# Substitutions in a minibinder against bis(5'-nucleosyl)-tetraphosphatase

The target is bis(5'-nucleosyl)-tetraphosphatase [asymmetrical] from Candidatus Sungbacteria.

Target sequence: MTAHIERSAGAVVFCGSGRSRRYLLLHHARKGPAPKEYWSFPKGHIEKGETSEDAARREIAEESGLWDVKIIPGFRAGERYIYTWRGKKTLKFVVWFVARTREKKITLSREHIGGVWLPYADAYKKVFYPGTKRILKKADTFLNRIAKSKTRR

Starting binder sequence: DSEEAEEFIKELKEGVANGMSVEEVKKAIKKYLKRSGREKFLDLLDEVASDDPMTPADLILFLAFIMSDQ

All structures and outcomes described here are computational predictions, not laboratory measurements.

## L44I and D52Q

For L44I with D52Q, the predicted outcome is a large gain of affinity over the starting binder. In helix 3, I44 keeps the leucine's contact with target I5 and also reaches target R7. In the following loop, D52 forms a salt bridge and a backbone hydrogen bond with target R76, whereas Q52 lies against target strand residues G78, F93 and V95.

Binder D51 gains hydrogen bonds to target S52 and R76, and binder F41 meets target I5, although binder L61 and F65 lose some packing. A neutral glutamine may suit the nonpolar strand surface better than aspartate, but neither substitution is tested alone. Both are carried forward into the parent sequence, the best design at each stage.

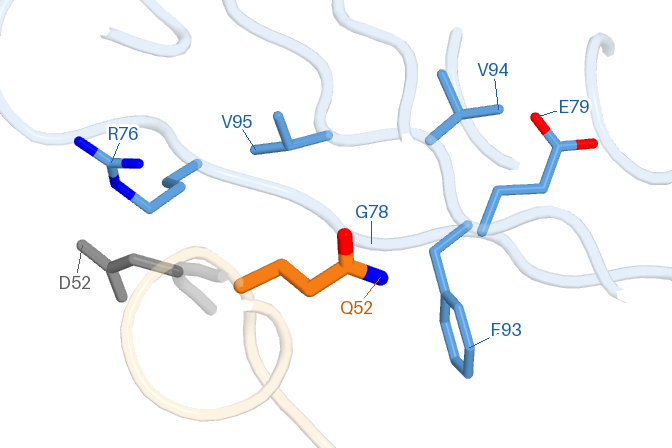
D52Q near target R76, G78, F93 and V95, with the old side chain gray, the new one orange and target residues blue. Dashes in these pictures mark polar contacts in a single prediction; some don't hold up in repeat predictions, and the text doesn't count them.

## F65H

F65H, in helix 4, is predicted to impair binding. The phenylalanine rests against target A3, I82, K89, T90 and L91. Histidine adds a hydrogen bond to the backbone of target H4 but leaves A3 and I82, suggesting that a smaller, polar ring covers this largely nonpolar patch less well. F65 is retained.

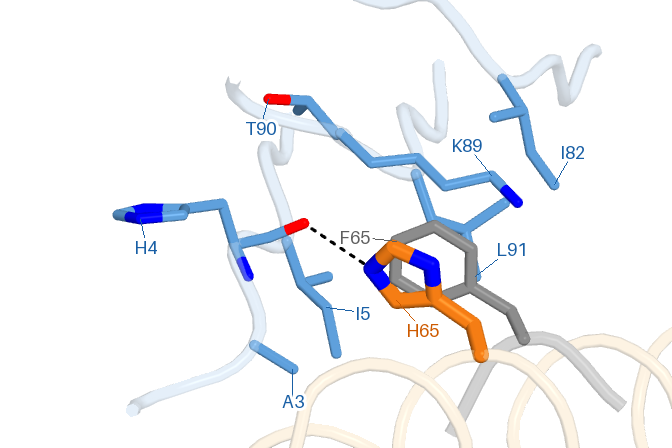
F65H with target A3, H4, I82, K89, T90 and L91.

## M54H and D58E

The M54H/D58E variant is expected to bind far less tightly than the parent sequence. In the parent, loop residue M54 touches target F93, and D58 in helix 4 pairs with target R80. The variant cannot be placed reliably on the target, so its contacts are unknown. Either a polar ring beside F93 or a longer acid at R80 could be responsible, and neither substitution is kept.

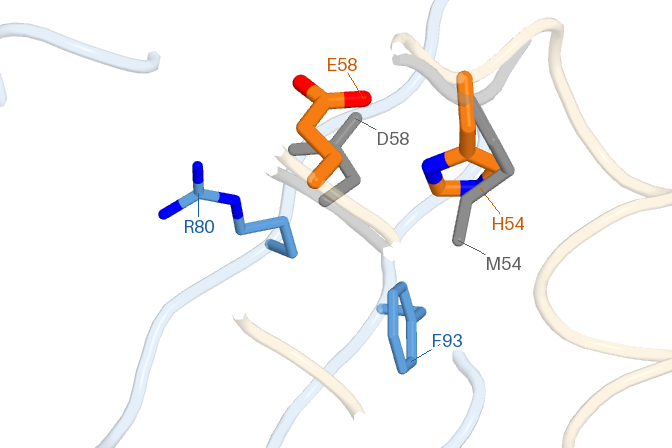
M54H and D58E laid onto the parent's pose, beside target R80 and F93.

## P53V

Bearing P53V, the binder has about the same predicted affinity as the parent sequence. The loop proline contacts target R76 and A77, and valine extends this to G78 and V95. Among other shifts, binder D51 loses a salt bridge to target R76 and binder F41 leaves target I5. The gains and losses may cancel, and P53 stays.

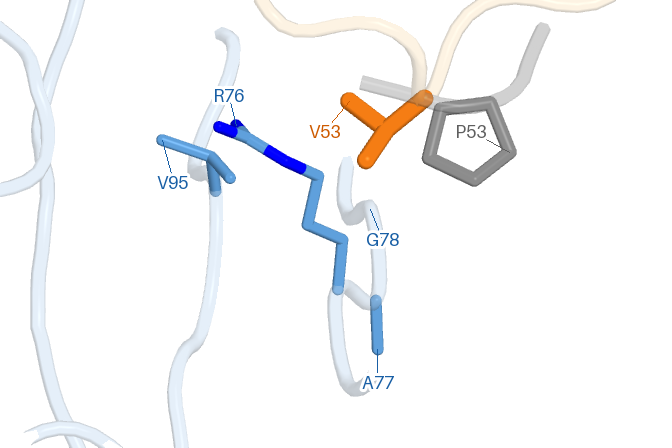
P53V with target R76, A77, G78 and V95.

## D51N

For D51N, the computed outcome is a large loss of affinity. D51, in helix 3, forms salt bridges with target R7 and R76. Asparagine preserves the hydrogen bond to target S52 and the backbone hydrogen bond with R76, but makes neither bridge. Because the two side chains are almost the same size, the missing negative charge is the likely cause. The parent sequence keeps D51.

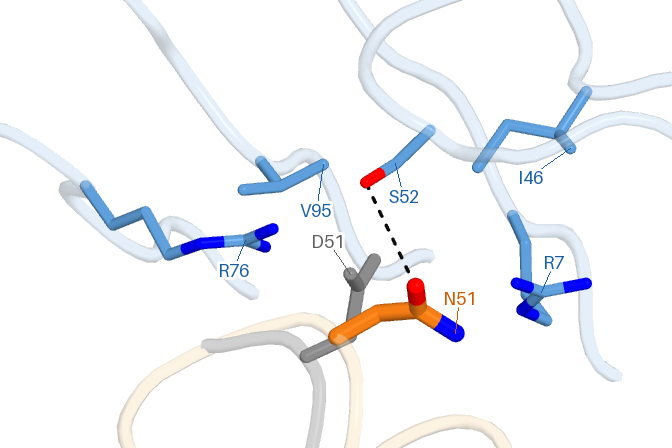
D51N with target R7, S52 and R76.

## F65W

F65W weakens modelled binding to the target. Tryptophan keeps the contacts with target I82, K89, T90 and L91, exchanges A3 for I5, and hydrogen bonds to the H4 backbone. Meanwhile, binder I44, F62 and I66 lose contact with target R7, L91 and I5, respectively. The larger ring may disturb the surrounding packing, and, as with histidine, the new hydrogen bond brings no net benefit. F65 remains.

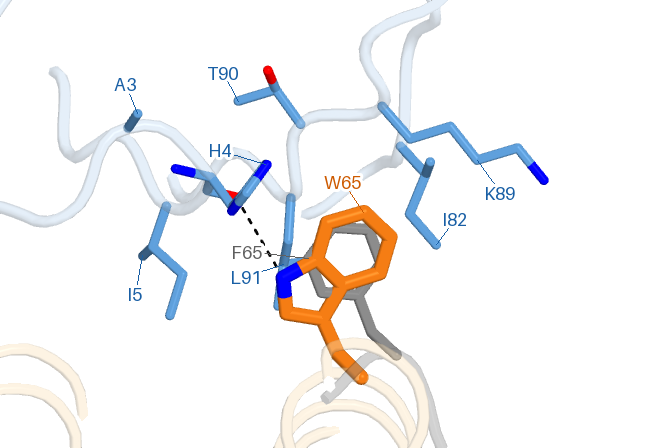
F65W with target A3, H4, I5, I82, K89, T90 and L91.

## D69Q

The D69Q variant is predicted to bind more tightly than the parent sequence. Near the end of helix 4, D69 only grazes target T2, whereas Q69 settles against target A3. A longer, uncharged side chain plausibly lies more comfortably along the target's N-terminal segment, where alanine offers a small nonpolar surface. D69Q joins the parent sequence.

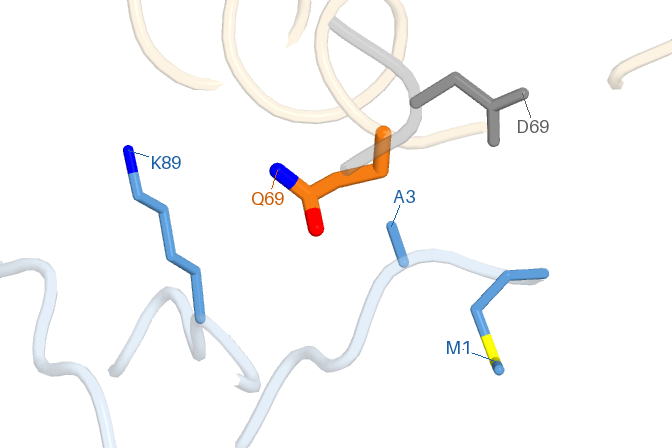
D69Q with target M1, A3 and K89.

## I66V

With I66V, the binder's computed binding strength is essentially unchanged. I66, in helix 4, rests on target I5, which the shorter valine scarcely reaches. This contact appears to contribute little, perhaps because other binder side chains also cover I5. The substitution is not carried forward.

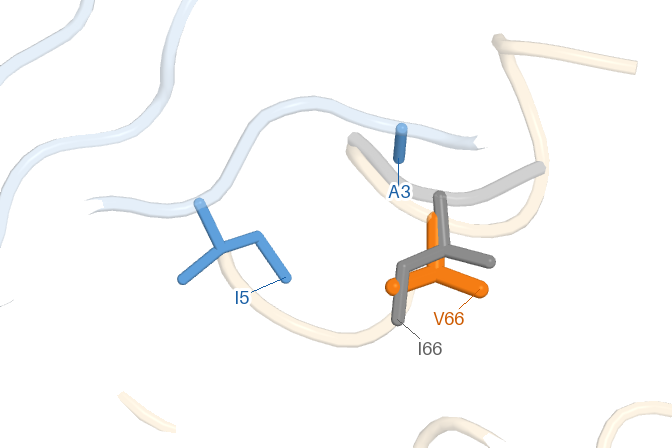
I66V with target A3 and I5.

## F65T

The prediction for F65T is a large drop in affinity. In the current parent, F65 spans target A3, H4, I82, K89, T90 and L91. The variant adopts a different pose, with T65 against target E79 and R80. A small polar side chain probably cannot fill the original site, and the rearrangement suggests that the ring helps position the whole binder. F65 is kept.

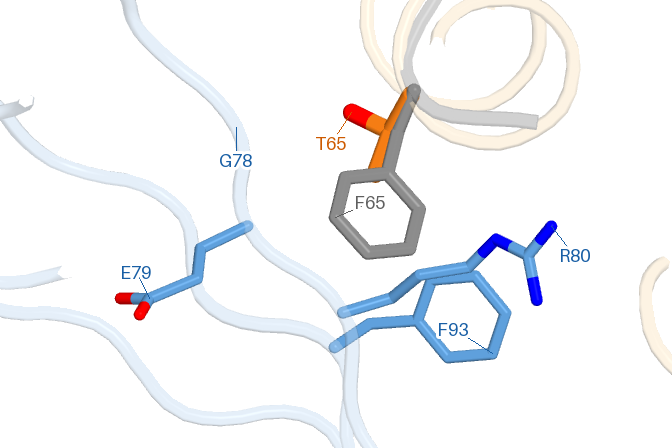
F65T with the parent laid onto the new pose, near target G78, E79, R80 and F93.

## D51T

D51T is expected to impair binding severely. Threonine retains the backbone hydrogen bond with target R76 but loses the salt bridges to target R7 and R76 and the hydrogen bond to target S52. Binder I44 also leaves R7. As with asparagine, a neutral residue seems a poor partner for the two arginines, and D51 stays.

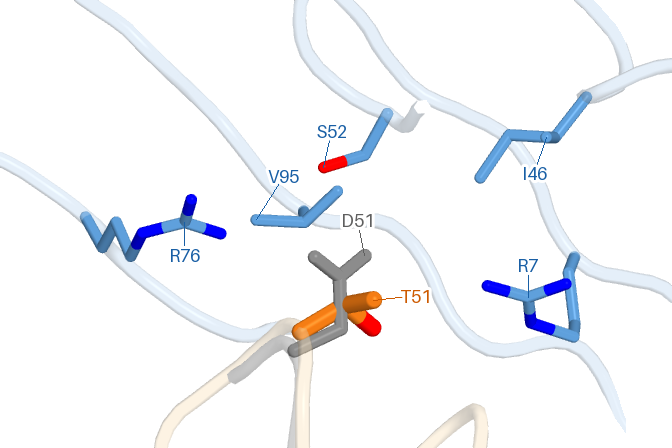
D51T with target R7, S52 and R76.

## P53W

The P53W variant is modelled to bind far less tightly than the parent sequence. Proline here touches target A77, while tryptophan lies against target R76, V95 and F97 and makes hydrogen bonds with target S52 and R76. However, binder E47 loses its salt bridge to target R7, and binder F41 and I44 leave target I5 and R7, respectively. Accommodating the bulky ring may pull helix 3 out of position. P53 is retained.

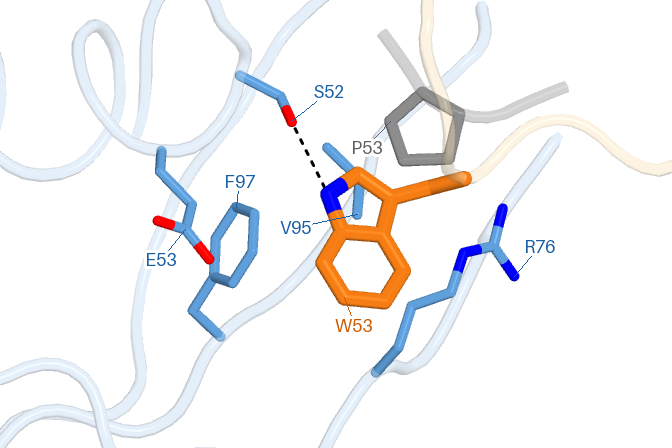
P53W with the parent laid onto the new pose, near target S52, R76, V95 and F97.

## F41Y

Bearing F41Y, the binder is predicted to bind more strongly. This helix 3 ring contacts target A3 and I5 both before and after the substitution, and tyrosine adds a hydrogen bond to the A3 backbone. The hydroxyl probably helps because it satisfies a backbone polar group without sacrificing existing packing. F41Y enters the parent sequence.

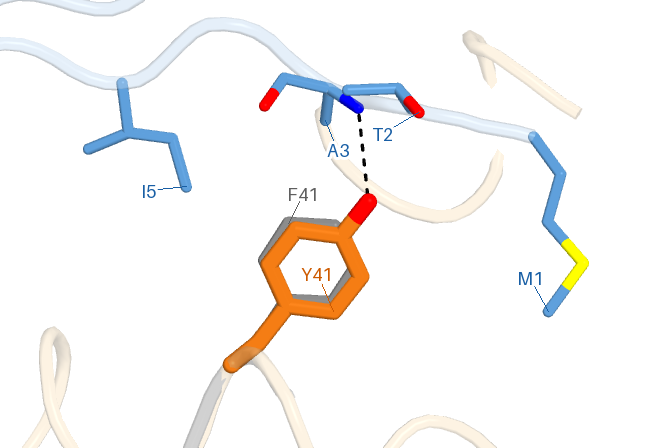
F41Y with target M1, T2, A3 and I5.

## M54F

For M54F, the expected outcome is a large loss of affinity. Both side chains contact target F93. Binder P53 gains a backbone hydrogen bond with target R80, while binder E47 and L61 lose packing against target R7 and R80, respectively. These modest changes do not explain the size of the loss, although a rigid ring may fit the loop less well than flexible methionine. M54 remains.

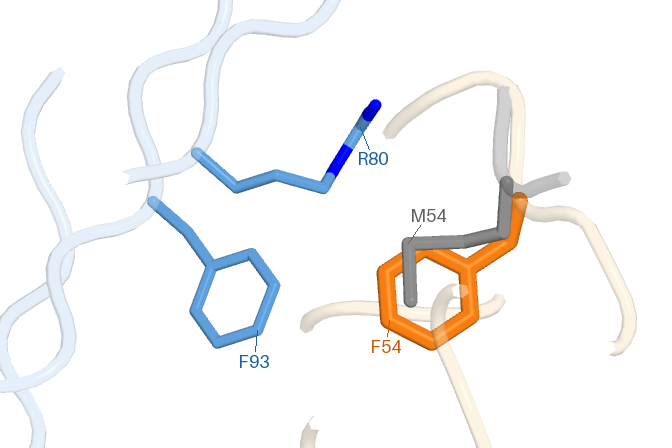
M54F with target R80 and F93.

## D51E

D51E reduces predicted binding to the target. Glutamate keeps the hydrogen bonds with target S52 and R76 and the salt bridge to R76, but loses the bridge to target R7. The penalty is smaller than for asparagine or threonine, which suggests that the charge is valuable and that aspartate's shorter reach suits both arginines at once. D51 is kept.

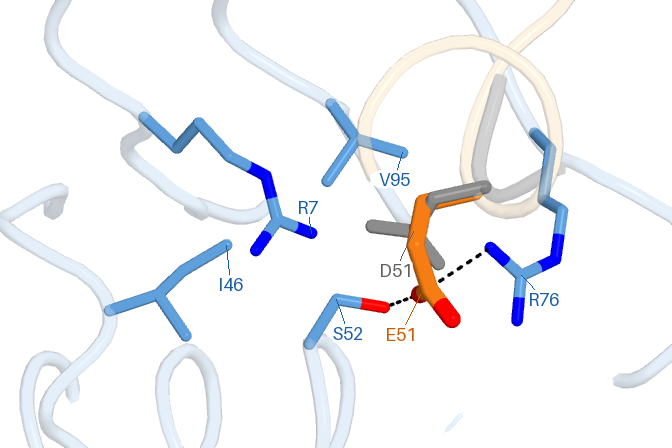
D51E with target R7, S52 and R76.

## F62V

The F62V variant is computed to bind much less tightly than the parent sequence. From helix 4, F62 spans target I5 and F93. Valine touches target L91 and F93 but not I5, and binder P53 loses contact with target A77. The small side chain probably leaves this hydrophobic surface incompletely covered. The parent sequence is unchanged.

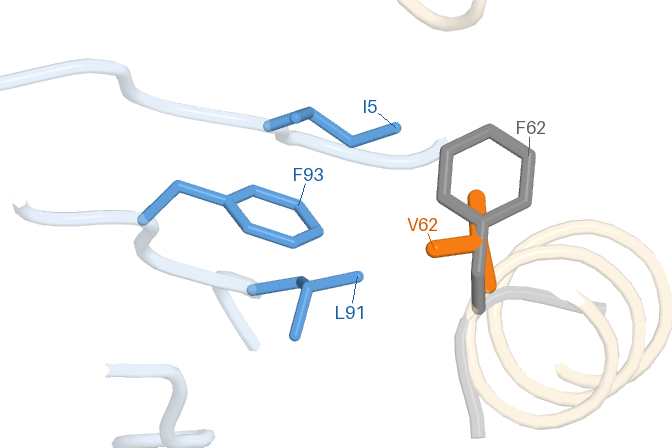
F62V with target I5, L91 and F93.

## D51R

With D51R, the binder is expected to bind far more weakly. No reliable pose emerges, so the arginine's contacts cannot be described. The substitution replaces the partner of target R7 and R76 with a long, positively charged side chain, making repulsion and crowding plausible causes. D51 stays.

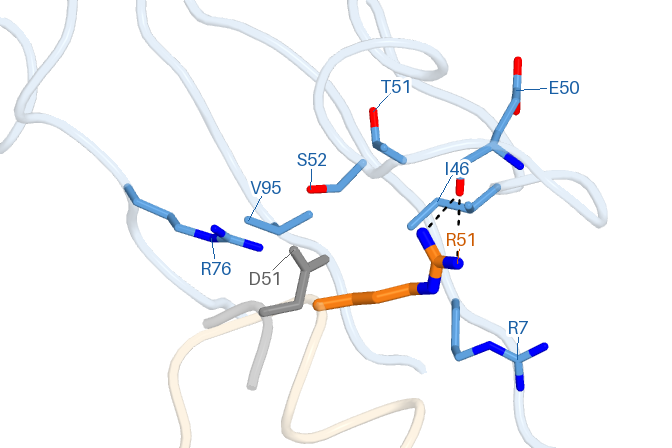
D51R with target R7, E50, S52 and R76.

## F62L

For F62L, the predicted outcome is a loss of affinity. Like valine, leucine keeps the contact with target F93 and trades target I5 for L91. Its milder penalty is consistent with greater nonpolar bulk, but hydrophobicity alone apparently cannot replace the ring's reach from I5 to F93. F62 is retained.

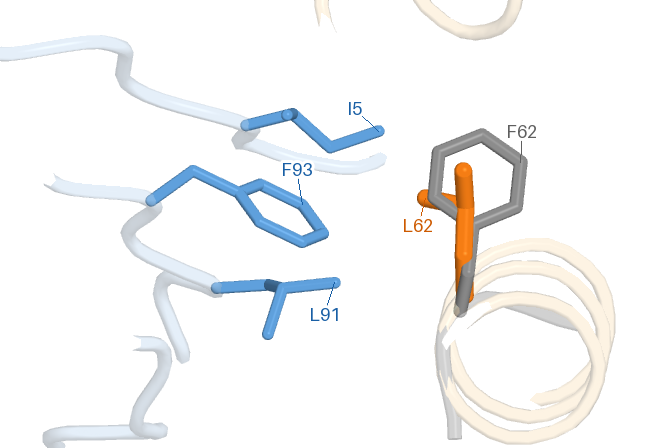
F62L with target I5, L91 and F93.

## I44L and P53E

Together, I44L and P53E sharply impair predicted binding. In the parent, I44 contacts target I5 and R7, and P53 contacts target R76 and A77. The variant's placement is too uncertain to assign new contacts. I44L restores the starting residue and P53E puts a flexible, charged residue in the loop, but their effects cannot be separated. Neither is adopted.

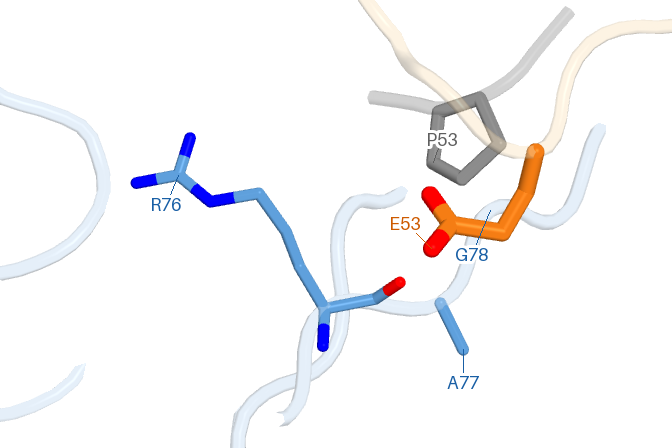
P53E laid onto the parent's pose, beside target R76, A77 and G78.

## Final design: F41Y, L44I, D52Q and D69Q

The best design overall carries these four substitutions. Its interface is modelled with confidence, and its predicted binding is far stronger than that of the starting binder.

Final binder sequence: DSEEAEEFIKELKEGVANGMSVEEVKKAIKKYLKRSGREKYLDILDEVASDQPMTPADLILFLAFIMSQQ

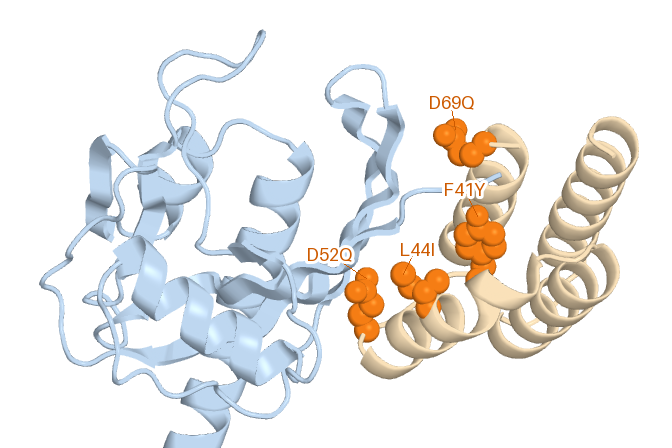
The final complex, with the target pale blue, the binder pale orange and the side chains that differ from the start as orange spheres.

## What the predictions favor

The predictions favor a binder that covers the target's nonpolar strand residues I5, I82, L91 and F93 while pairing acids with its arginines. The clearest preference is for aspartate at binder position 51, bridging target R7 and R76. Binder E47 and D58 pair with target R7 and R80, respectively, though neither is tested alone.

Phenylalanine is preferred at binder positions 62 and 65, and methionine at 54. Along the target's N-terminal segment, the predictions favor tyrosine at binder position 41 and glutamine at 69. Binder I44 and Q52 are supported as a pair, and positions 53 and 66 tolerate valine without benefit.

The binder changes to avoid are neutralizing, reversing or lengthening the acid at 51, placing bulky rings at 53 or 54, removing the ring at 62, and making position 65 smaller, larger or more polar. An added hydrogen bond appears to help when the existing contacts survive, as with F41Y, but not when they are given up, as with F65H, F65W and P53W.